# Mutating an antibody Fv against a hemerythrin-like protein

The target is a bacterial hemerythrin-like domain-containing protein.

Target sequence: MAIVCWDGSLKIGVEAVDAQHRYLFEIINNMQGKLALGHASEALLDGLDSMRTYARYHFETEEGLLEEQGYPELRAHRQAHQEFLEALERLSGQAASPELAHQALGFLLSWLAGHIQAMDGRYAPFLAERGVR

Starting Fv, numbered sequentially along each chain: VH: QVQLQESGAELMKPGASVKLSCKTSGYNFTKYVMEWLKQRPGHGLEWVGEIFVRMVAEKYNEKFKGRATFTADTSSNMAYMQLSSLTTEDSAIYYCARVDYNSFKGIDYWGQGTSVTVSS VL: DIVMTQSPSSLSVSAGEKVTLSCKSSQSLVYYYDKKNYLAWYQQKPGQAPKLLIYGASTRASGVPDRFTGSGSGTDFTLTISSVQAEDLAVYYCQNTRFKPRTFGAGTKLELK

Computed backbone of the complex, before any changes:
Amino acid sequence: MAIVCWDGSLKIGVEAVDAQHRYLFEIINNMQGKLALGHASEALLDGLDSMRTYARYHFETEEGLLEEQGYPELRAHRQAHQEFLEALERLSGQAASPELAHQALGFLLSWLAGHIQAMDGRYAPFLAERGVR
Amino acid sequence: QVQLQESGAELMKPGASVKLSCKTSGYNFTKYVMEWLKQRPGHGLEWVGEIFVRMVAEKYNEKFKGRATFTADTSSNMAYMQLSSLTTEDSAIYYCARVDYNSFKGIDYWGQGTSVTVSS
Amino acid sequence: DIVMTQSPSSLSVSAGEKVTLSCKSSQSLVYYYDKKNYLAWYQQKPGQAPKLLIYGASTRASGVPDRFTGSGSGTDFTLTISSVQAEDLAVYYCQNTRFKPRTFGAGTKLELK
Repeated sequence: MAIVCWDGSLKIGVEAVDAQHRYLFEIINNMQGKLALGHASEALLDGLDSMRTYARYHFETEEGLLEEQGYPELRAHRQAHQEFLEALERLSGQAASPELAHQALGFLLSWLAGHIQAMDGRYAPFLAERGVR
Repeated sequence: QVQLQESGAELMKPGASVKLSCKTSGYNFTKYVMEWLKQRPGHGLEWVGEIFVRMVAEKYNEKFKGRATFTADTSSNMAYMQLSSLTTEDSAIYYCARVDYNSFKGIDYWGQGTSVTVSS
Repeated sequence: DIVMTQSPSSLSVSAGEKVTLSCKSSQSLVYYYDKKNYLAWYQQKPGQAPKLLIYGASTRASGVPDRFTGSGSGTDFTLTISSVQAEDLAVYYCQNTRFKPRTFGAGTKLELK
């Protein structure tokens, strides 16, 4: 089942943020495609490496915007980002397997969609009020 | 092998615009950040800004206040910097440079530099 | 913007001597996500582009001789050349790689007597 495409319901309203969110979902979809082809180790290793790389860049973008505007909940937002990166490290430290690849995929999808809707969605009106697009 | 090949020297008049190019080879162009640097004699190195194609991100040093524009052509592995409203203070060597995604490893490859001279 | 302060501005030494170059940042360069120092050192010889020497404050880039040593953390960093050779004549720059703009120090020029 092709699972999650980025769509307008996840839009935050900041062009760079929305584009970066879309790319993070592309990483997840690429992992799913490789896993469906039976390439579990490649899906896992490449996917976790890509996610660690680009999620961290994305978090810097997001946190920079929030810091520049004085977002009051920035500390909590950074903590959520830190916990995600730590979870990626824990997954990367385990032996690759189809079971781990499925577990990693489920975690990434659930975390990314949930974080965007809940935490990023909370800062969206704050940035909009300040003219950040 | 990673290579960054910059365009040739430019002789410009005040008020004009210049577009510098940087041809990349030997790596996945979109996976890395491309930075642009300015170096005037006696003023050291100055960060102009960066473009990260994969992340759809651009960042500019405020000193260049909308005068610098970065673009890229992924089909030809080319990065560009356009600098408008030139003054004699823009006379410098400009570098394109590669930075890994998180900047921890600094600038690992540099172009050879493009000399821009703005005649007074 | 993060201010990077290098000292001395120039230094004249004899071949074989040990030299120490200072770099100070106006804010800590320790990144909270990985607790690493985001500080790089570059060497620029006359007529050439800069070349990466040290990243992460203390890690030598590939091909850099072991006489080059980076140290320090937080806001205070040093580049040490244990036995200066003729080919080490250059300007040395430190760079903040944690914050944007990715600011550079003004450089230290190393000359032989």

All structures and binding outcomes here are computed predictions, not measurements.

## 1. Light-chain Y32F

The starting design is our first reference. Its light-chain Tyr32, in CDR-L1, hydrogen-bonds to target Glu63 and rests against target Arg78.

Predicted binding with Y32F worsens, so the reference stays. The phenylalanine lies against target Gln82 instead, and light-chain Tyr33 loses contact with target Phe59. Removing the hydroxyl probably costs a useful polar interaction in charged surroundings.

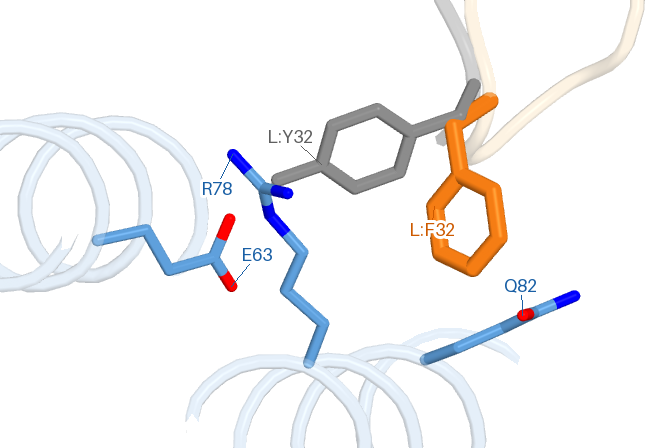
Light-chain Y32F with target Glu63, Arg78 and Gln82, showing the old side chain in gray, the new one in orange and target residues in blue. Dashes in these pictures mark polar contacts in a single prediction; only those that persist from model to model count as bonds in the text.

## 2. Light-chain Y32L/Y33H

Both light-chain tyrosines hydrogen-bond to target Glu63, and Tyr33 also contacts target Phe59, His81, Gln82 and Leu85.

If the binder takes on Y32L/Y33H, its engagement with the target will likely be about the same. The reference is unchanged. The leucine only grazes target Gln82, while the histidine bonds to that residue's backbone and still meets target Leu85. New contacts from heavy-chain Val33 and Tyr101 to target Tyr57 may help offset the lost bonds.

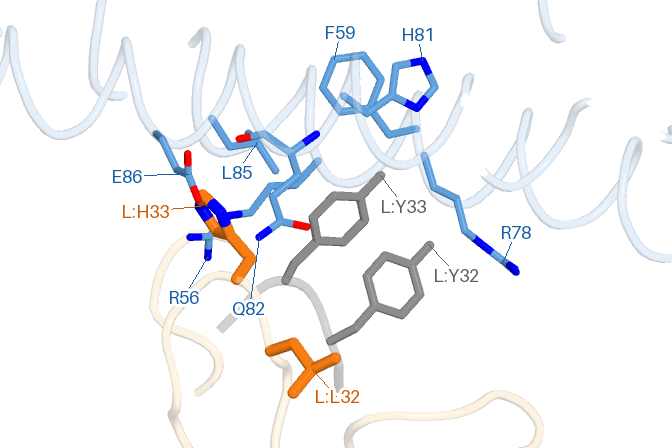
Light-chain Y32L/Y33H among target residues including Phe59, Arg78, Gln82 and Leu85.

## 3. Heavy-chain A57L/light-chain Y32F

Heavy-chain Ala57, in CDR-H2, sits against target Tyr57. This mutant enlarges it and also removes the light-chain Tyr32 hydroxyl that bonds to target Glu63.

The sequence containing A57L/Y32F is predicted to bind far more loosely and is dropped. It cannot be placed reliably on the target. Since Y32F alone does less harm, the leucine probably adds to the damage, perhaps by crowding.

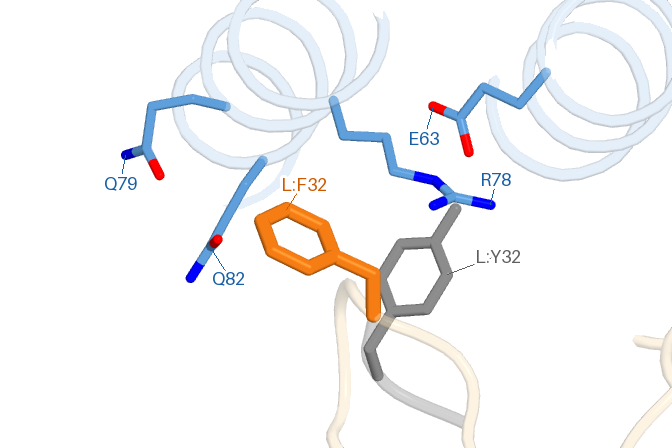
The light-chain Y32F mutation with target Glu63, Arg78, Gln79 and Gln82.

## 4. Heavy-chain F52H

Heavy-chain Phe52, in CDR-H2, lies against target Tyr54 and Tyr57. Histidine offers a smaller, more polar ring.

For mutant F52H, modelled binding is greatly diminished, and the reference stands. No dependable structure of the complex emerges. One possibility is that burying the ring nitrogens against these tyrosines strips them of water without supplying new hydrogen-bond partners.

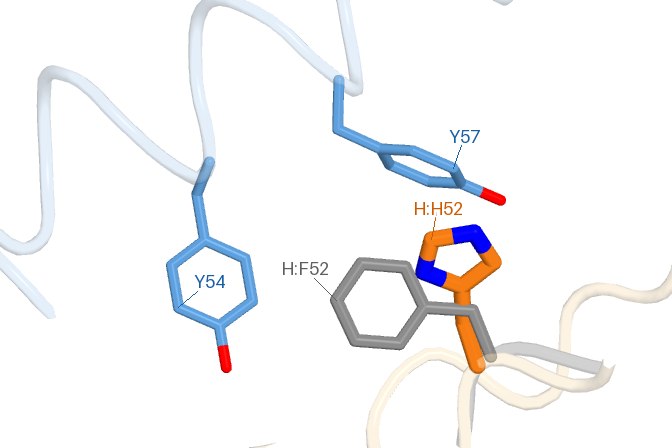
Heavy-chain F52H beside target Tyr54 and Tyr57.

## 5. Heavy-chain F52L

The same phenylalanine, against target Tyr54 and Tyr57, now becomes a smaller aliphatic residue.

What F52L produces is tighter predicted binding, and this mutant becomes the reference. Leucine keeps both tyrosine contacts and adds target Thr53. The backbone of heavy-chain Thr30 gains a hydrogen bond to target Tyr54, and heavy-chain Lys31 a salt bridge to target Asp46, although heavy-chain Met55 loses some contacts. Taken with F52H, this suggests that the site suits a compact, nonpolar side chain and needs no ring.

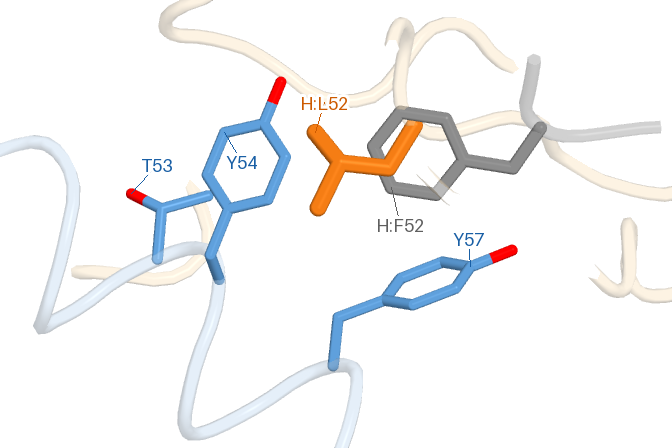
Heavy-chain F52L with target Thr53, Tyr54 and Tyr57.

## 6. Heavy-chain N102Q

In the new reference, heavy-chain Asn102 of CDR-H3 leans on target Arg52. Glutamine carries the same amide one carbon farther out.

N102Q has essentially no effect on predicted binding and is not adopted here. The glutamine hydrogen-bonds to target Asp49, Arg52 and Thr53, and through its backbone to target Arg56, while CDR-H2 gains some contacts and loses others. Extra hydrogen bonds may bring little when they merely replace bonds to water.

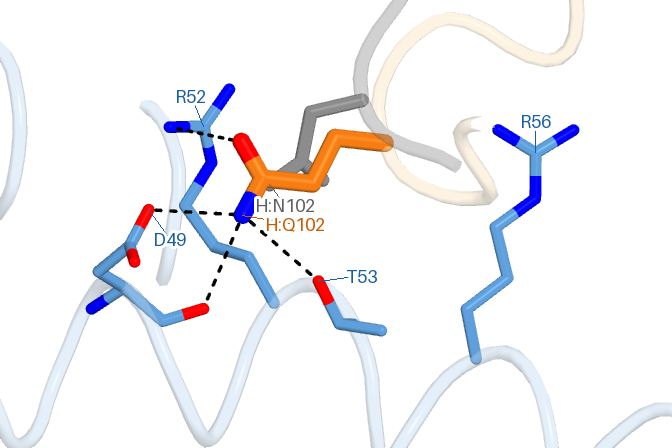
Heavy-chain N102Q with target Asp49, Arg52, Thr53 and Arg56.

## 7. Heavy-chain V56I

Heavy-chain Val56, in CDR-H2, touches target Ala19, and its backbone hydrogen-bonds to target Gln20.

Computed binding with V56I worsens, so valine stays. Isoleucine still meets target Ala19, but the backbone bond is gone. The added bulk may nudge the loop away from this target helix.

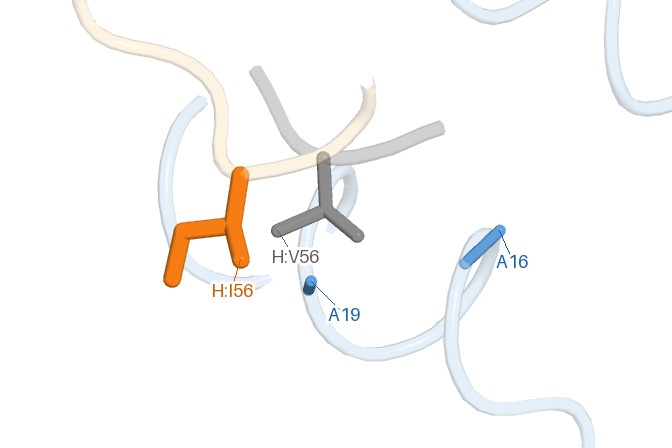
Heavy-chain V56I near target Ala16 and Ala19.

## 8. Light-chain Y32E

In the current reference, light-chain Tyr32 rests against target Arg78 and Gln82. Glutamate replaces its ring with a negative charge.

If the binder takes on Y32E, its engagement is expected to be greatly enhanced. This mutant, which also carries heavy-chain F52L, becomes the reference. The glutamate forms a salt bridge with target Arg75, while light-chain Tyr33 leaves target Leu85 for Arg78 and Gln79. Matching the charge of this basic patch, which phenylalanine and leucine cannot do, is the likely benefit.

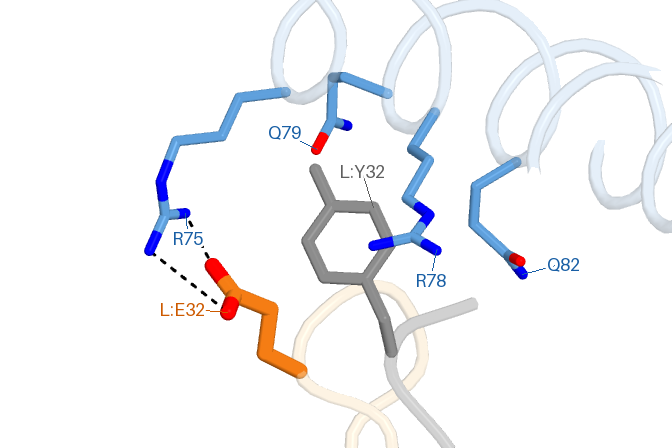
Light-chain Y32E with target Arg75, Arg78, Gln79 and Gln82.

## 9. Heavy-chain N102Q/K105R

Both positions belong to CDR-H3. Heavy-chain Asn102 now hydrogen-bonds to target Asp49 and Arg52, whereas heavy-chain Lys105 has no consistent partner on the target.

The sequence containing N102Q/K105R is predicted to bind more tightly, and both mutations enter the reference. The glutamine bonds to target Asp49, Arg52 and Thr53. The arginine forms a salt bridge with target Glu60, as light-chain Lys100 gives up its own. Because N102Q alone is neutral in an earlier reference, the arginine's longer reach is the likelier cause, though the mutations may act together.

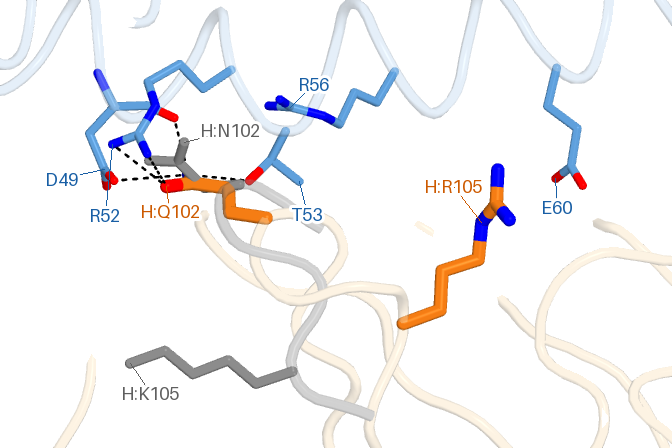
Heavy-chain N102Q/K105R with target Asp49, Arg52, Thr53, Arg56 and Glu60.

## 10. Light-chain K100W

Light-chain Lys100, in CDR-L3, lies alongside target Glu60. Tryptophan is bulkier and uncharged.

K100W is unfavorable for predicted binding and is set aside. The ring contacts target Glu60 and Thr61, but heavy-chain Lys31, Leu52 and Met55 all lose contacts. Giving up a positive charge beside a glutamate, along with these disturbances, probably outweighs the added packing.

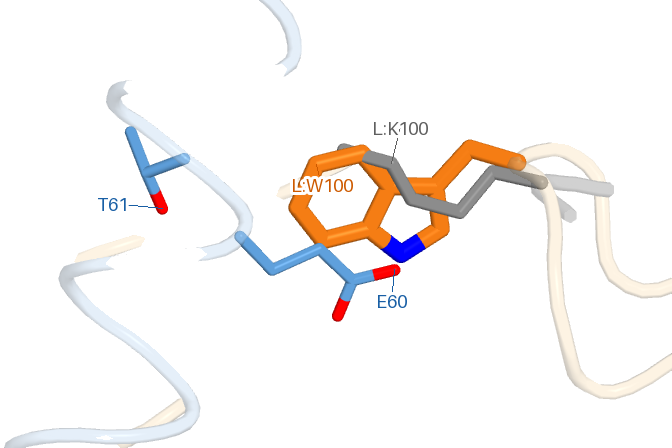
Light-chain K100W beside target Glu60 and Thr61.

## 11. Light-chain R98N

Light-chain Arg98, also in CDR-L3, makes only glancing contact with target Glu60.

For mutant R98N, computed binding is sharply diminished, and arginine is retained. Asparagine's contact is just as marginal, so the local contacts do not explain the result. Farther off, heavy-chain Lys31 loses its bonds to target Asp46. The arginine may matter indirectly, through loop shape or longer-range attraction.

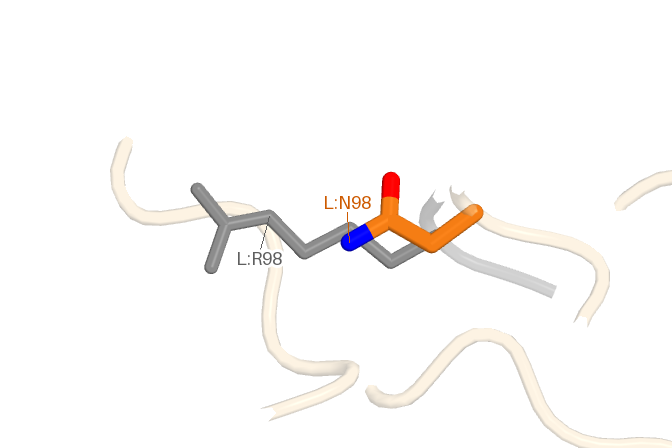
Light-chain R98N, with no target residue near enough to be drawn.

## 12. Light-chain Y33F

Light-chain Tyr33, in CDR-L1, now nestles against target Arg75, Arg78, Gln79 and Gln82.

Predicted binding with Y33F holds, and the reference keeps its tyrosine. Phenylalanine touches the same residues, which suggests that the ring does the work here and the hydroxyl is dispensable.

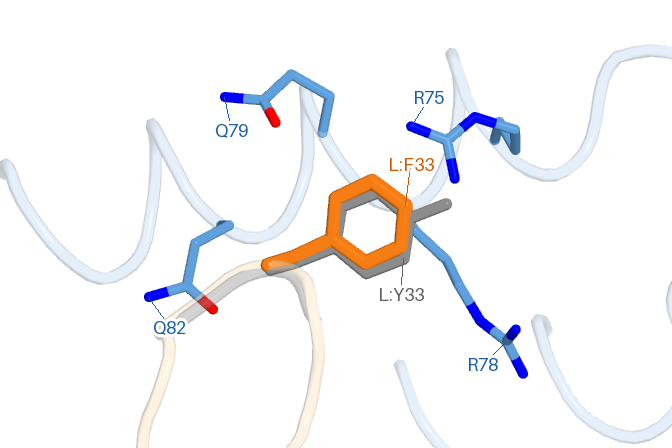
Light-chain Y33F with target Arg75, Arg78, Gln79 and Gln82.

## 13. Heavy-chain A57W

In this reference, heavy-chain Ala57 hydrogen-bonds through its backbone to target Tyr57.

If the binder takes on A57W, its engagement is expected to be severely impaired, so alanine remains. Tryptophan reaches target Ala16 and Tyr57, but the backbone bond disappears, as do hydrogen bonds from heavy-chain Lys31 to target Asp46 and Ser50. The large ring probably keeps the loop from seating closely.

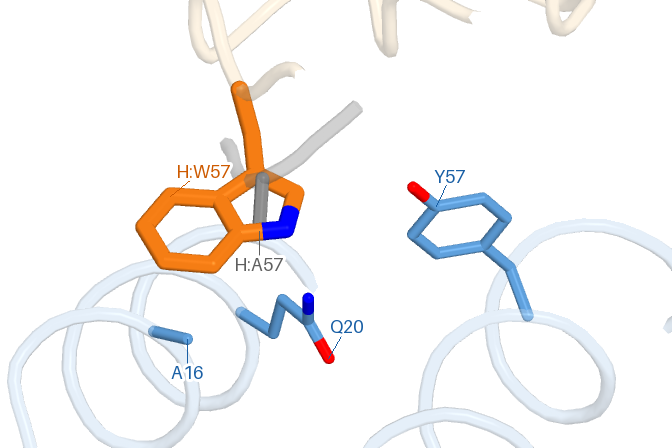
Heavy-chain A57W with target Ala16, Gln20 and Tyr57.

## 14. Heavy-chain A57I

The same alanine, with its backbone bond to target Tyr57, now becomes a medium-sized, branched residue.

The sequence containing A57I binds far more loosely in the prediction and is discarded. Side-chain contact with target Tyr57 again replaces the backbone bond, and heavy-chain Lys31 trades target Asp46 and Ser50 for Thr53 and Tyr57. Every larger residue tried here points to the same inference: there is little room beyond a methyl group.

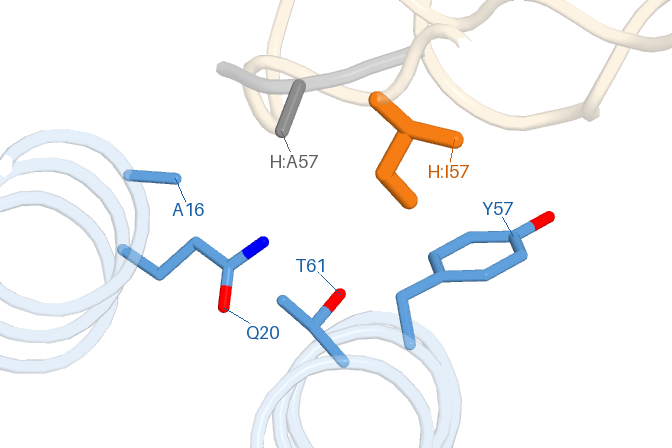
Heavy-chain A57I with target Ala16, Gln20, Tyr57 and Thr61.

## 15. Heavy-chain V53I

Heavy-chain Val53, in CDR-H2, only brushes target Tyr54. Isoleucine adds a single carbon.

What V53I produces is much weaker predicted binding, and the reference stands. The mutant has no trustworthy placement on the target, and so faint an original contact cannot explain the loss. The valine may instead support the loop's own shape.

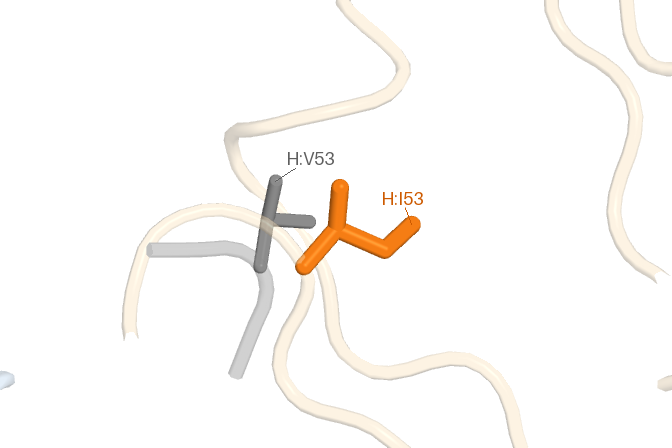
Heavy-chain V53I, with no target residue close enough to show.

## 16. Heavy-chain K31S/light-chain Y31H

Heavy-chain Lys31, in CDR-H1, forms salt bridges with target Asp46 and Asp49 and hydrogen-bonds to target Ser50. Light-chain Tyr31, in CDR-L1, hydrogen-bonds to target Glu63.

K31S/Y31H is strongly unfavorable for modelled binding, and neither mutation is kept. The binder shifts, leaving the serine just skimming target Thr53 and Tyr54, and the histidine target Arg56. Losing polar anchors on both chains is a plausible cause, but their shares cannot be separated.

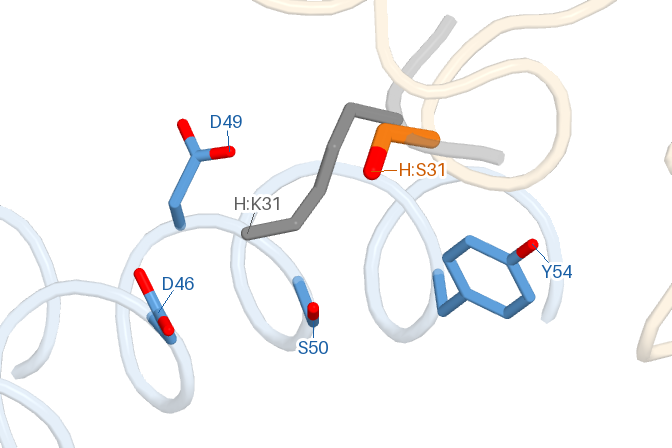
The heavy-chain K31S mutation with target Asp46, Asp49, Ser50 and Tyr54.

## 17. Heavy-chain V33L

Heavy-chain Val33, in CDR-H1, presses against target Tyr57. Leucine is longer and branches farther from the backbone.

Predicted binding with V33L worsens greatly, and valine stays. The modelled complex is too uncertain to show new contacts. Leucine may overfill the space around target Tyr57, where all the heavy-chain CDRs converge.

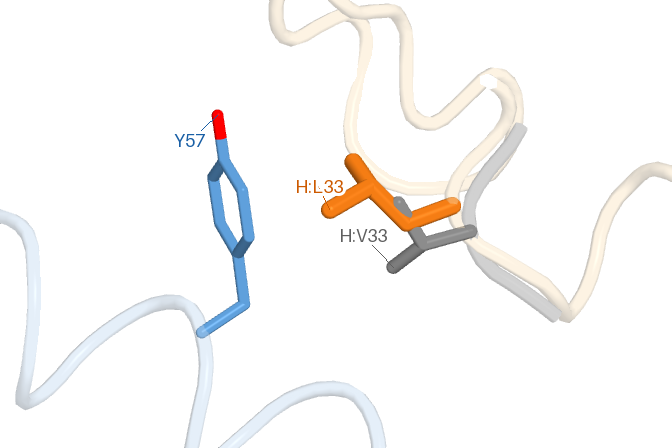
Heavy-chain V33L beside target Tyr57.

## What this target wants from a binder

The best design is mutant 9, carrying heavy-chain F52L/N102Q/K105R and light-chain Y32E. It is predicted to bind far better than the starting design, and its interface is modelled with confidence.

Final sequence: VH: QVQLQESGAELMKPGASVKLSCKTSGYNFTKYVMEWLKQRPGHGLEWVGEILVRMVAEKYNEKFKGRATFTADTSSNMAYMQLSSLTTEDSAIYYCARVDYQSFRGIDYWGQGTSVTVSS VL: DIVMTQSPSSLSVSAGEKVTLSCKSSQSLVYEYDKKNYLAWYQQKPGQAPKLLIYGASTRASGVPDRFTGSGSGTDFTLTISSVQAEDLAVYYCQNTRFKPRTFGAGTKLELK

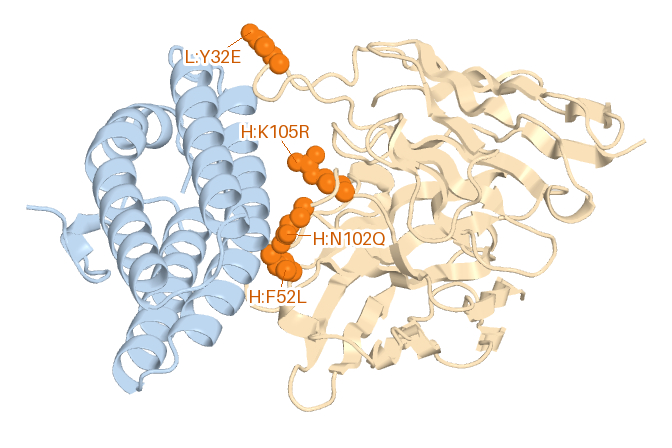
The whole final complex, with the target in pale blue, the binder in pale orange and side chains that differ from the start as orange spheres.

At the center, the predictions favor closely fitted nonpolar side chains around target Tyr54 and Tyr57, supplied by heavy-chain Val33, Leu52 and Met55. Heavy-chain Val56 and Ala57 appear small enough to let their backbones bond to the target.

Around this core, they favor complementary charges: heavy-chain Lys31 facing target Asp46 and Asp49, light-chain Glu32 facing target Arg75, and heavy-chain Arg105 with light-chain Lys100 and Arg102 around target Glu60. Heavy-chain Gln102 and light-chain Tyr31 supply hydrogen bonds, while either tyrosine or phenylalanine serves at light-chain position 33.

The predictions argue against enlarging heavy-chain positions 33, 53, 56 and 57, placing histidine at heavy-chain 52 or phenylalanine at light-chain 32, and giving up the basic residues at light-chain 98 and 100. Even a residue that hardly meets the target can be costly to replace.